# Exploring a minibinder's interface with a DUF3152 protein

The target is a DUF3152 domain-containing protein from a viral metagenome.

Target sequence: MKTIKVMITPDNDVIQKYSIRNPAQIEFFIVAYLNDPNGWSKKGYFFMPVFSNADVRIRLSSPETILNKCGLPTGLSCAELGGHNMYLNADRWFHGASKSKLSLDDYRQYMVSHEIGHILGFDHEQCPCKGCPAPIMLQQTLGIGQCKPNTKVR

Starting binder, 90 residues: MKELQAKLFRKILKLFAIIMFLKMKLSDLQYDAEDAEEEGDYGRAEKKKAKAKIVEKEIEKVKKPKEGAHKALEVVDAEVAKEEAAEASQ

The site combines a hydrophobic patch on the target (Phe28, Val31, Phe46, Met48, Pro49 and Phe51) with a polar edge (Arg21, Asn22 and Gln25). The binder's first helix spans both, while its second meets target residues from Met48 to Phe51, along with Met1 and Thr3.

All structures and binding outcomes here are predicted rather than measured. Each candidate makes substitutions in the incumbent, the best binder so far, which is initially the starting design.

## 1. Positions 12 and 24

Q: Do isoleucine 12 to tyrosine and methionine 24 to histidine leave the target bound more firmly than the incumbent does?

A: No, far less firmly, the prediction says. In the incumbent, Ile12 rests on target Met48, and Met24 lies against target Asn22 and Gln25. The candidate has no reliable bound arrangement, so neither substitution can be singled out. The starting design stays.

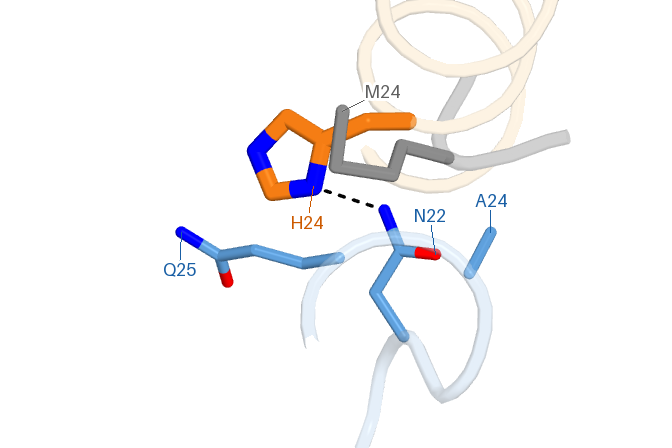
Methionine 24 to histidine, with the old side chain gray, the new one orange, and target Asn22, Ala24 and Gln25 blue. Here and below, any dashes link polar atoms that lie close in one sampled model; the description keeps to bonds found in a majority of the models.

## 2. Positions 16 and 31

Q: Is the binder worse than the incumbent after phenylalanine 16 to arginine and tyrosine 31 to valine?

A: Yes, it is predicted to bind far worse, and its placement becomes uncertain. Binder Phe16 normally sits among target Glu27, Val31, Pro49 and Phe51, while binder Tyr31 leans on target Arg21. Either burying a charge or shortening the side chain at 31 could be responsible. Both are dropped.

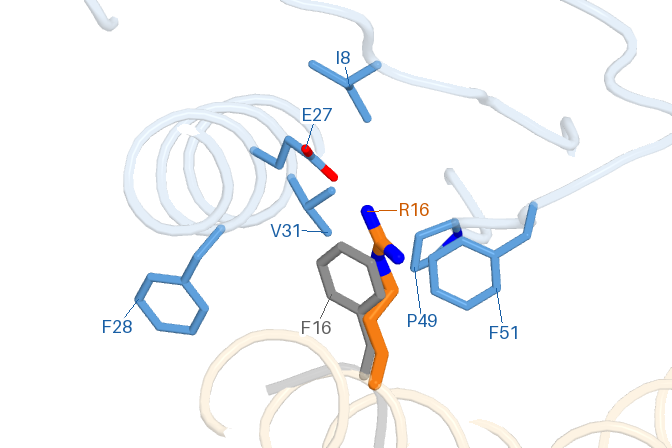
Phenylalanine 16 to arginine, laid onto the incumbent's pose, with target Glu27, Phe28, Val31, Pro49 and Phe51.

## 3. Position 23

Q: Does lysine 23 to methionine disrupt association with the target?

A: Yes, modelled association is severely disrupted. Binder Lys23 touches target Ala24. Methionine is similarly long but uncharged and might seem a suitable neighbour for alanine, yet no dependable complex emerges. The contacts do not explain why, and lysine stays.

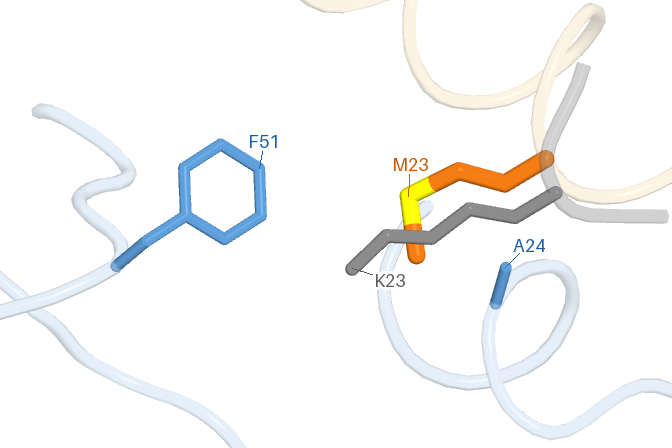
Lysine 23 to methionine, with target Ala24 and Phe51.

## 4. Position 12

Q: Does isoleucine 12 to tryptophan impair binding?

A: Yes, predicted binding is greatly impaired. Where binder Ile12 fits against target Met48, tryptophan yields no convincing fit. Its bulky rings may hold the helix away from the target, as might tyrosine's ring in candidate 1. Isoleucine is retained.

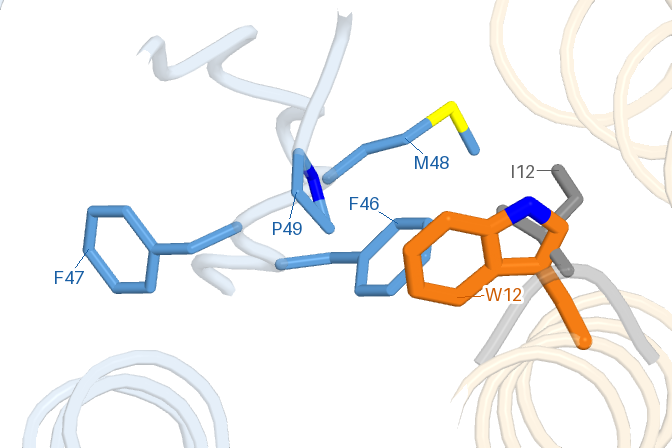
Isoleucine 12 to tryptophan, with target Phe46, Phe47, Met48 and Pro49.

## 5. Position 24

Q: Would you expect methionine 24 to tyrosine to give a firmer hold than the incumbent's?

A: The computed hold is far weaker. Binder Met24 lies along target Asn22 and Gln25, but the tyrosine candidate cannot be placed with confidence and is set aside. A flexible chain may follow this edge better than a rigid ring, which also fits the histidine in candidate 1.

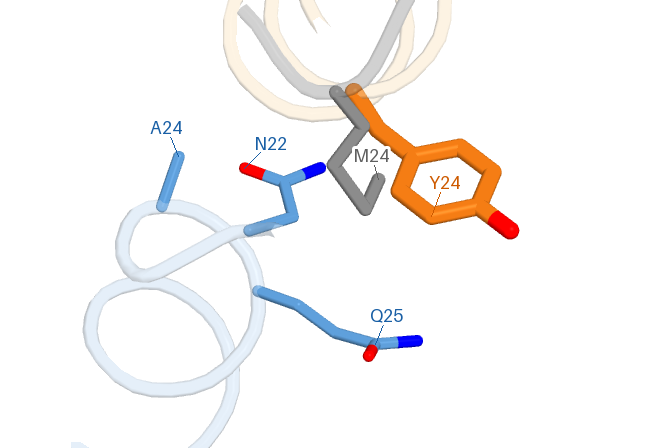
Methionine 24 to tyrosine, with target Asn22, Ala24 and Gln25.

## 6. Positions 5 and 23

Q: Do glutamine 5 to methionine and lysine 23 to threonine make a worse binder than the incumbent?

A: Yes, a far worse one in the prediction. Binder Gln5 and Lys23 meet target Met1 and Ala24, respectively, whereas their replacements have no trustworthy contacts. Candidate 3 casts suspicion on losing the lysine, although position 5 may contribute. Neither substitution is kept.

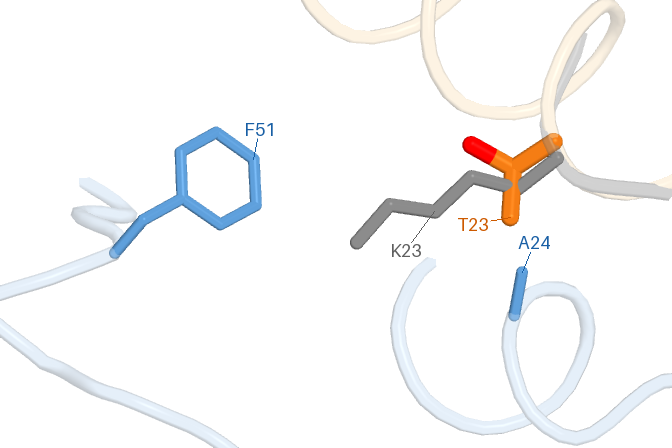
Lysine 23 to threonine, laid onto the incumbent's pose, with target Ala24 and Phe51.

## 7. Positions 66 and 77

Q: Is association disrupted by lysine 66 to glutamate together with aspartate 77 to phenylalanine?

A: No, predicted association is about the same. Binder Lys66 hydrogen-bonds to the backbone of target Pro49, whereas glutamate only grazes target Pro49 and Phe51. At binder position 77, a hydrogen bond to target Thr3 gives way to packing against target Met1 and Thr3.

Elsewhere, binder His70 gains a hydrogen bond to the target's Pro49 backbone, and binder Leu73 moves from target Met1 to Met48. Binder Ile12 and Lys63 lose touch with target Met48 and Phe51, respectively. Gains and losses plausibly cancel, and the incumbent stands.

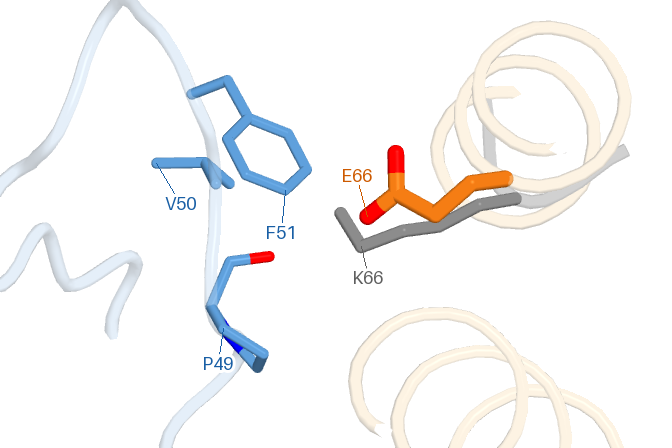
Lysine 66 to glutamate, with target Pro49, Val50 and Phe51.

## 8. Position 13

Q: Is binding impaired by leucine 13 to phenylalanine?

A: Yes, computed binding falls sharply. Binder Leu13 nestles against target Asn35 and Pro49, and with phenylalanine the binder finds no settled position. The space probably cannot take a larger ring, so leucine remains.

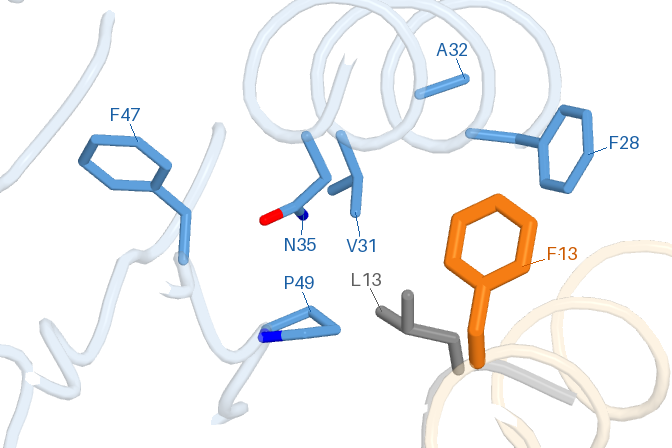
Leucine 13 to phenylalanine, with target Phe28, Val31, Asn35 and Pro49.

## 9. Position 31

Q: Is the target held more firmly after tyrosine 31 to leucine?

A: No, it is predicted to be held much less firmly. Binder Tyr31 lies against target Arg21, and aromatic rings generally pair well with arginine's flat, charged end. Leucine lacks that face, which may be why no reliable complex results. Tyrosine is kept.

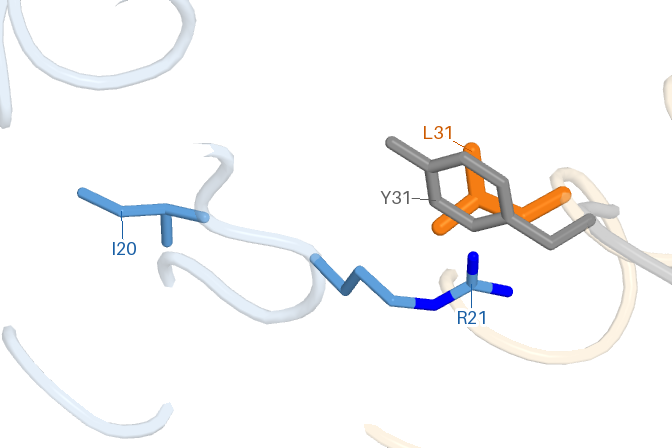
Tyrosine 31 to leucine, with target Ile20 and Arg21.

## 10. Position 13

Q: Is the binder worse than the incumbent after leucine 13 to isoleucine?

A: Yes, modelled binding is worse, though less drastically than with phenylalanine. Binder Ile13 keeps the contact with target Pro49 but loses target Asn35. The isomers differ in where they branch, suggesting that shape matters here as well as size. The incumbent is unchanged.

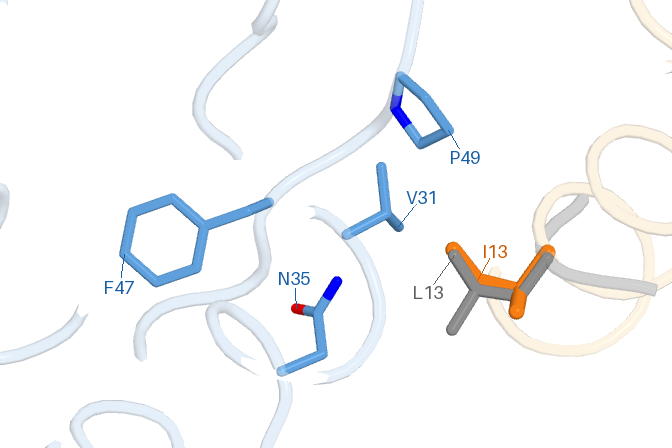
Leucine 13 to isoleucine, with target Val31, Asn35, Phe47 and Pro49.

## 11. Positions 12 and 31

Q: Do isoleucine 12 to leucine and tyrosine 31 to threonine disrupt association?

A: Yes, predicted association suffers badly. The original residues touch target Met48 and Arg21, respectively, while the new contacts are uncertain. Losing the ring at 31 could suffice, so leucine at 12 cannot be judged separately. Both are discarded.

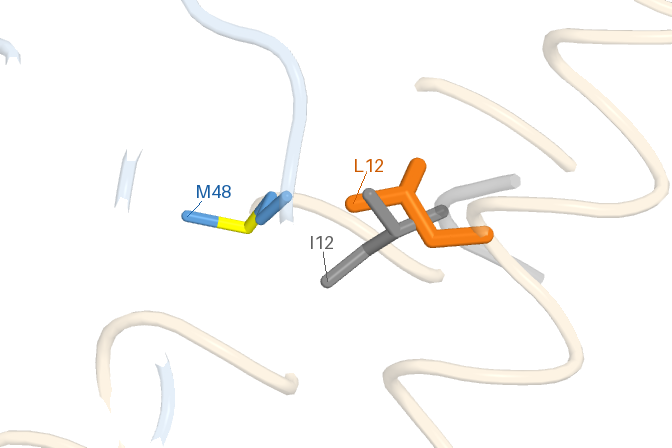
Isoleucine 12 to leucine, with target Met48.

## 12. Positions 24 and 28

Q: Do methionine 24 to histidine and aspartate 28 to tyrosine impair binding?

A: Yes, binding is expected to be heavily impaired, with no clear bound arrangement. Binder Asp28 forms a salt bridge with target Arg21 and a hydrogen bond with target Asn22. Tyrosine removes that charge, while histidine puts a ring where methionine meets target Asn22 and Gln25. Either could hurt, and neither is adopted.

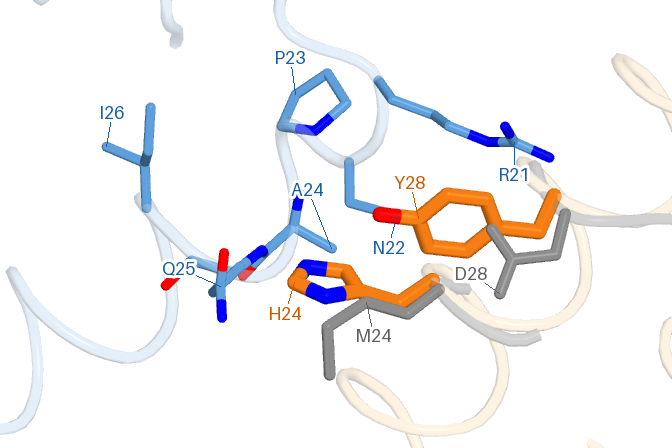
Methionine 24 to histidine and aspartate 28 to tyrosine, laid onto the incumbent's pose, with target Arg21, Asn22 and Gln25.

## 13. Position 31

Q: Might tyrosine 31 to lysine bind the target more firmly than the incumbent does?

A: No, the predicted grip is far looser, and the binder's position is unresolved. Lysine removes the ring beside target Arg21 and may add repulsion. Since uncharged leucine also fares badly, the missing ring is the likelier common cause. The starting design is still the incumbent.

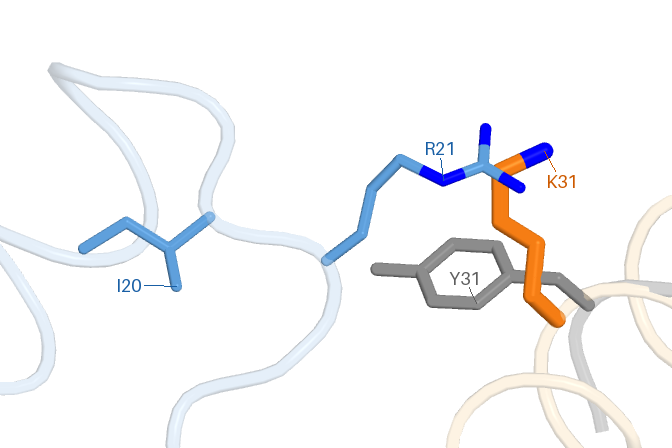
Tyrosine 31 to lysine, with target Ile20 and Arg21.

## 14. Positions 38 and 66

Q: Is the binder worse after glutamate 38 to alanine and lysine 66 to phenylalanine?

A: No, it is predicted to bind far better. Binder position 66 trades its hydrogen bond to the target's Pro49 backbone for packing against target Phe51. Binder position 38 makes no lasting target contact before or after. The aromatic pairing is an appealing explanation, but neither substitution is tested alone.

Binder Asp32 also loses its salt bridge with target Arg21. As in candidate 7, binder His70 gains a hydrogen bond to the target's Pro49 backbone and binder Leu73 shifts from target Met1 to Met48, so those two changes alone seem insufficient. This candidate becomes the incumbent, carrying both substitutions forward.

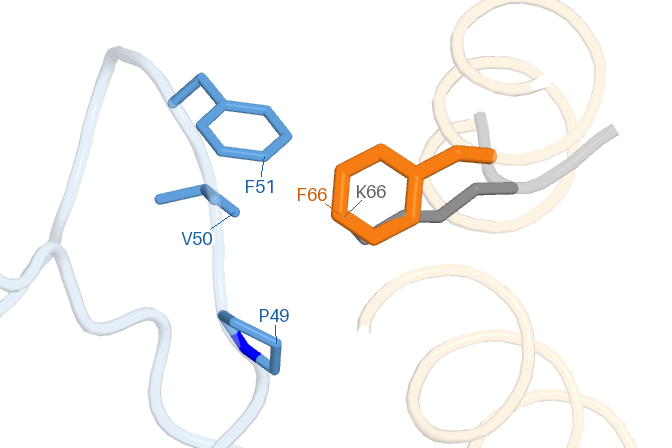
Lysine 66 to phenylalanine, with target Pro49, Val50 and Phe51.

## 15. Position 9

Q: Does phenylalanine 9 to histidine disrupt the new incumbent's association with the target?

A: No, modelled association is promoted. In the incumbent, Phe9 touches target Met1, Phe46, Phe47 and Met48, of which histidine keeps Met1 and Phe46. Binder Ile12 now reaches target Phe46, binder Leu13 exchanges target Pro49 for Asn35 and Phe46, and binder Leu73 leaves target Met48. The smaller ring may let its neighbours settle closer. Histidine joins the incumbent.

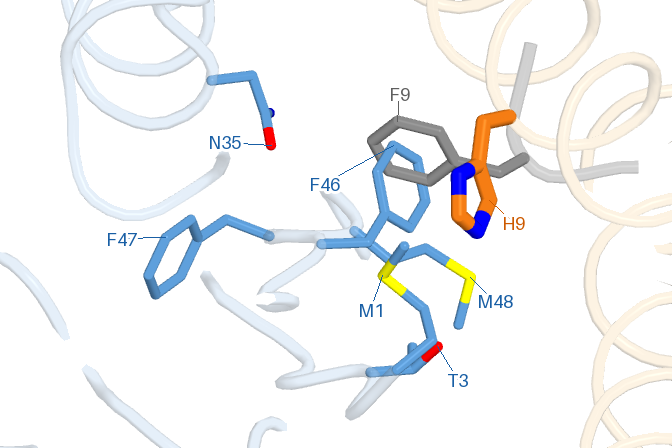
Phenylalanine 9 to histidine, with target Met1, Phe46, Phe47 and Met48.

## 16. Position 16

Q: Does phenylalanine 16 to arginine, on its own, impair this incumbent's binding?

A: Yes, predicted binding is severely impaired. Binder Arg16 hydrogen-bonds to the backbone of target Glu27 and Phe28 and touches target Phe28, Val31 and Pro49, but lacks phenylalanine's contact with target Phe51. Binder Met20 also loses target Glu27 and Phe51, and binder Leu13 loses target Asn35. The new bonds apparently cannot repay lost packing and a charge in greasy surroundings. Phenylalanine stays.

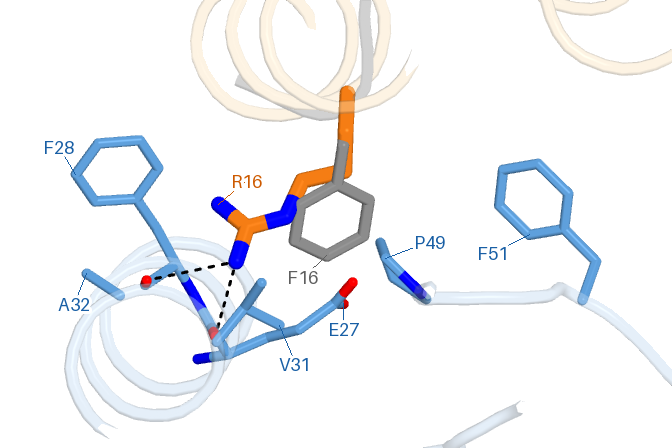
Phenylalanine 16 to arginine, with target Glu27, Phe28, Val31, Pro49 and Phe51.

## What this target wants

The best design overall is candidate 15, predicted to bind far better than the start. It carries phenylalanine 9 to histidine, glutamate 38 to alanine and lysine 66 to phenylalanine.

Final sequence: MKELQAKLHRKILKLFAIIMFLKMKLSDLQYDAEDAEAEGDYGRAEKKKAKAKIVEKEIEKVKKPFEGAHKALEVVDAEVAKEEAAEASQ

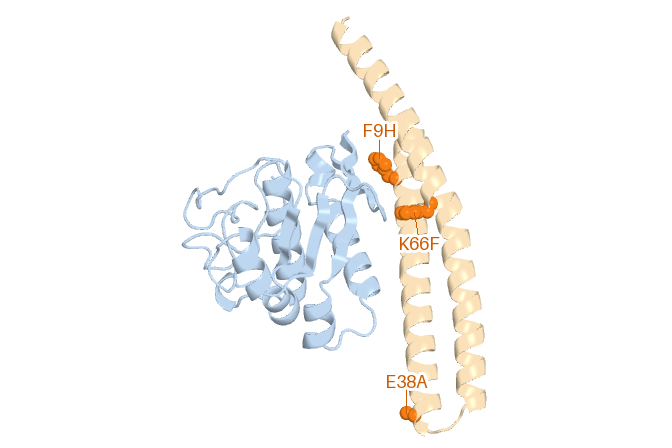
The whole final complex, with the target pale blue, the binder pale orange and the side chains that differ from the start as orange spheres.

The predictions favor a closely fitted hydrophobic centre, with binder Ile12, Leu13, Phe16 and Met20 covering the target's patch. Beside it, they prefer histidine to phenylalanine at binder position 9. They also favor binder Phe66 against target Pro49 and Phe51, at least alongside binder Ala38.

At the polar edge, they favor keeping the binder's Lys23, flexible Met24 and aromatic Tyr31, the last against target Arg21. Binder Asp28 supplies a hydrogen bond to target Asn22, though its contribution is never isolated.

On the binder, the predictions argue against large rings at 12, 13 and 24, altered branching at 13, arginine at 16, and giving up the lysine at 23 or the ring at 31.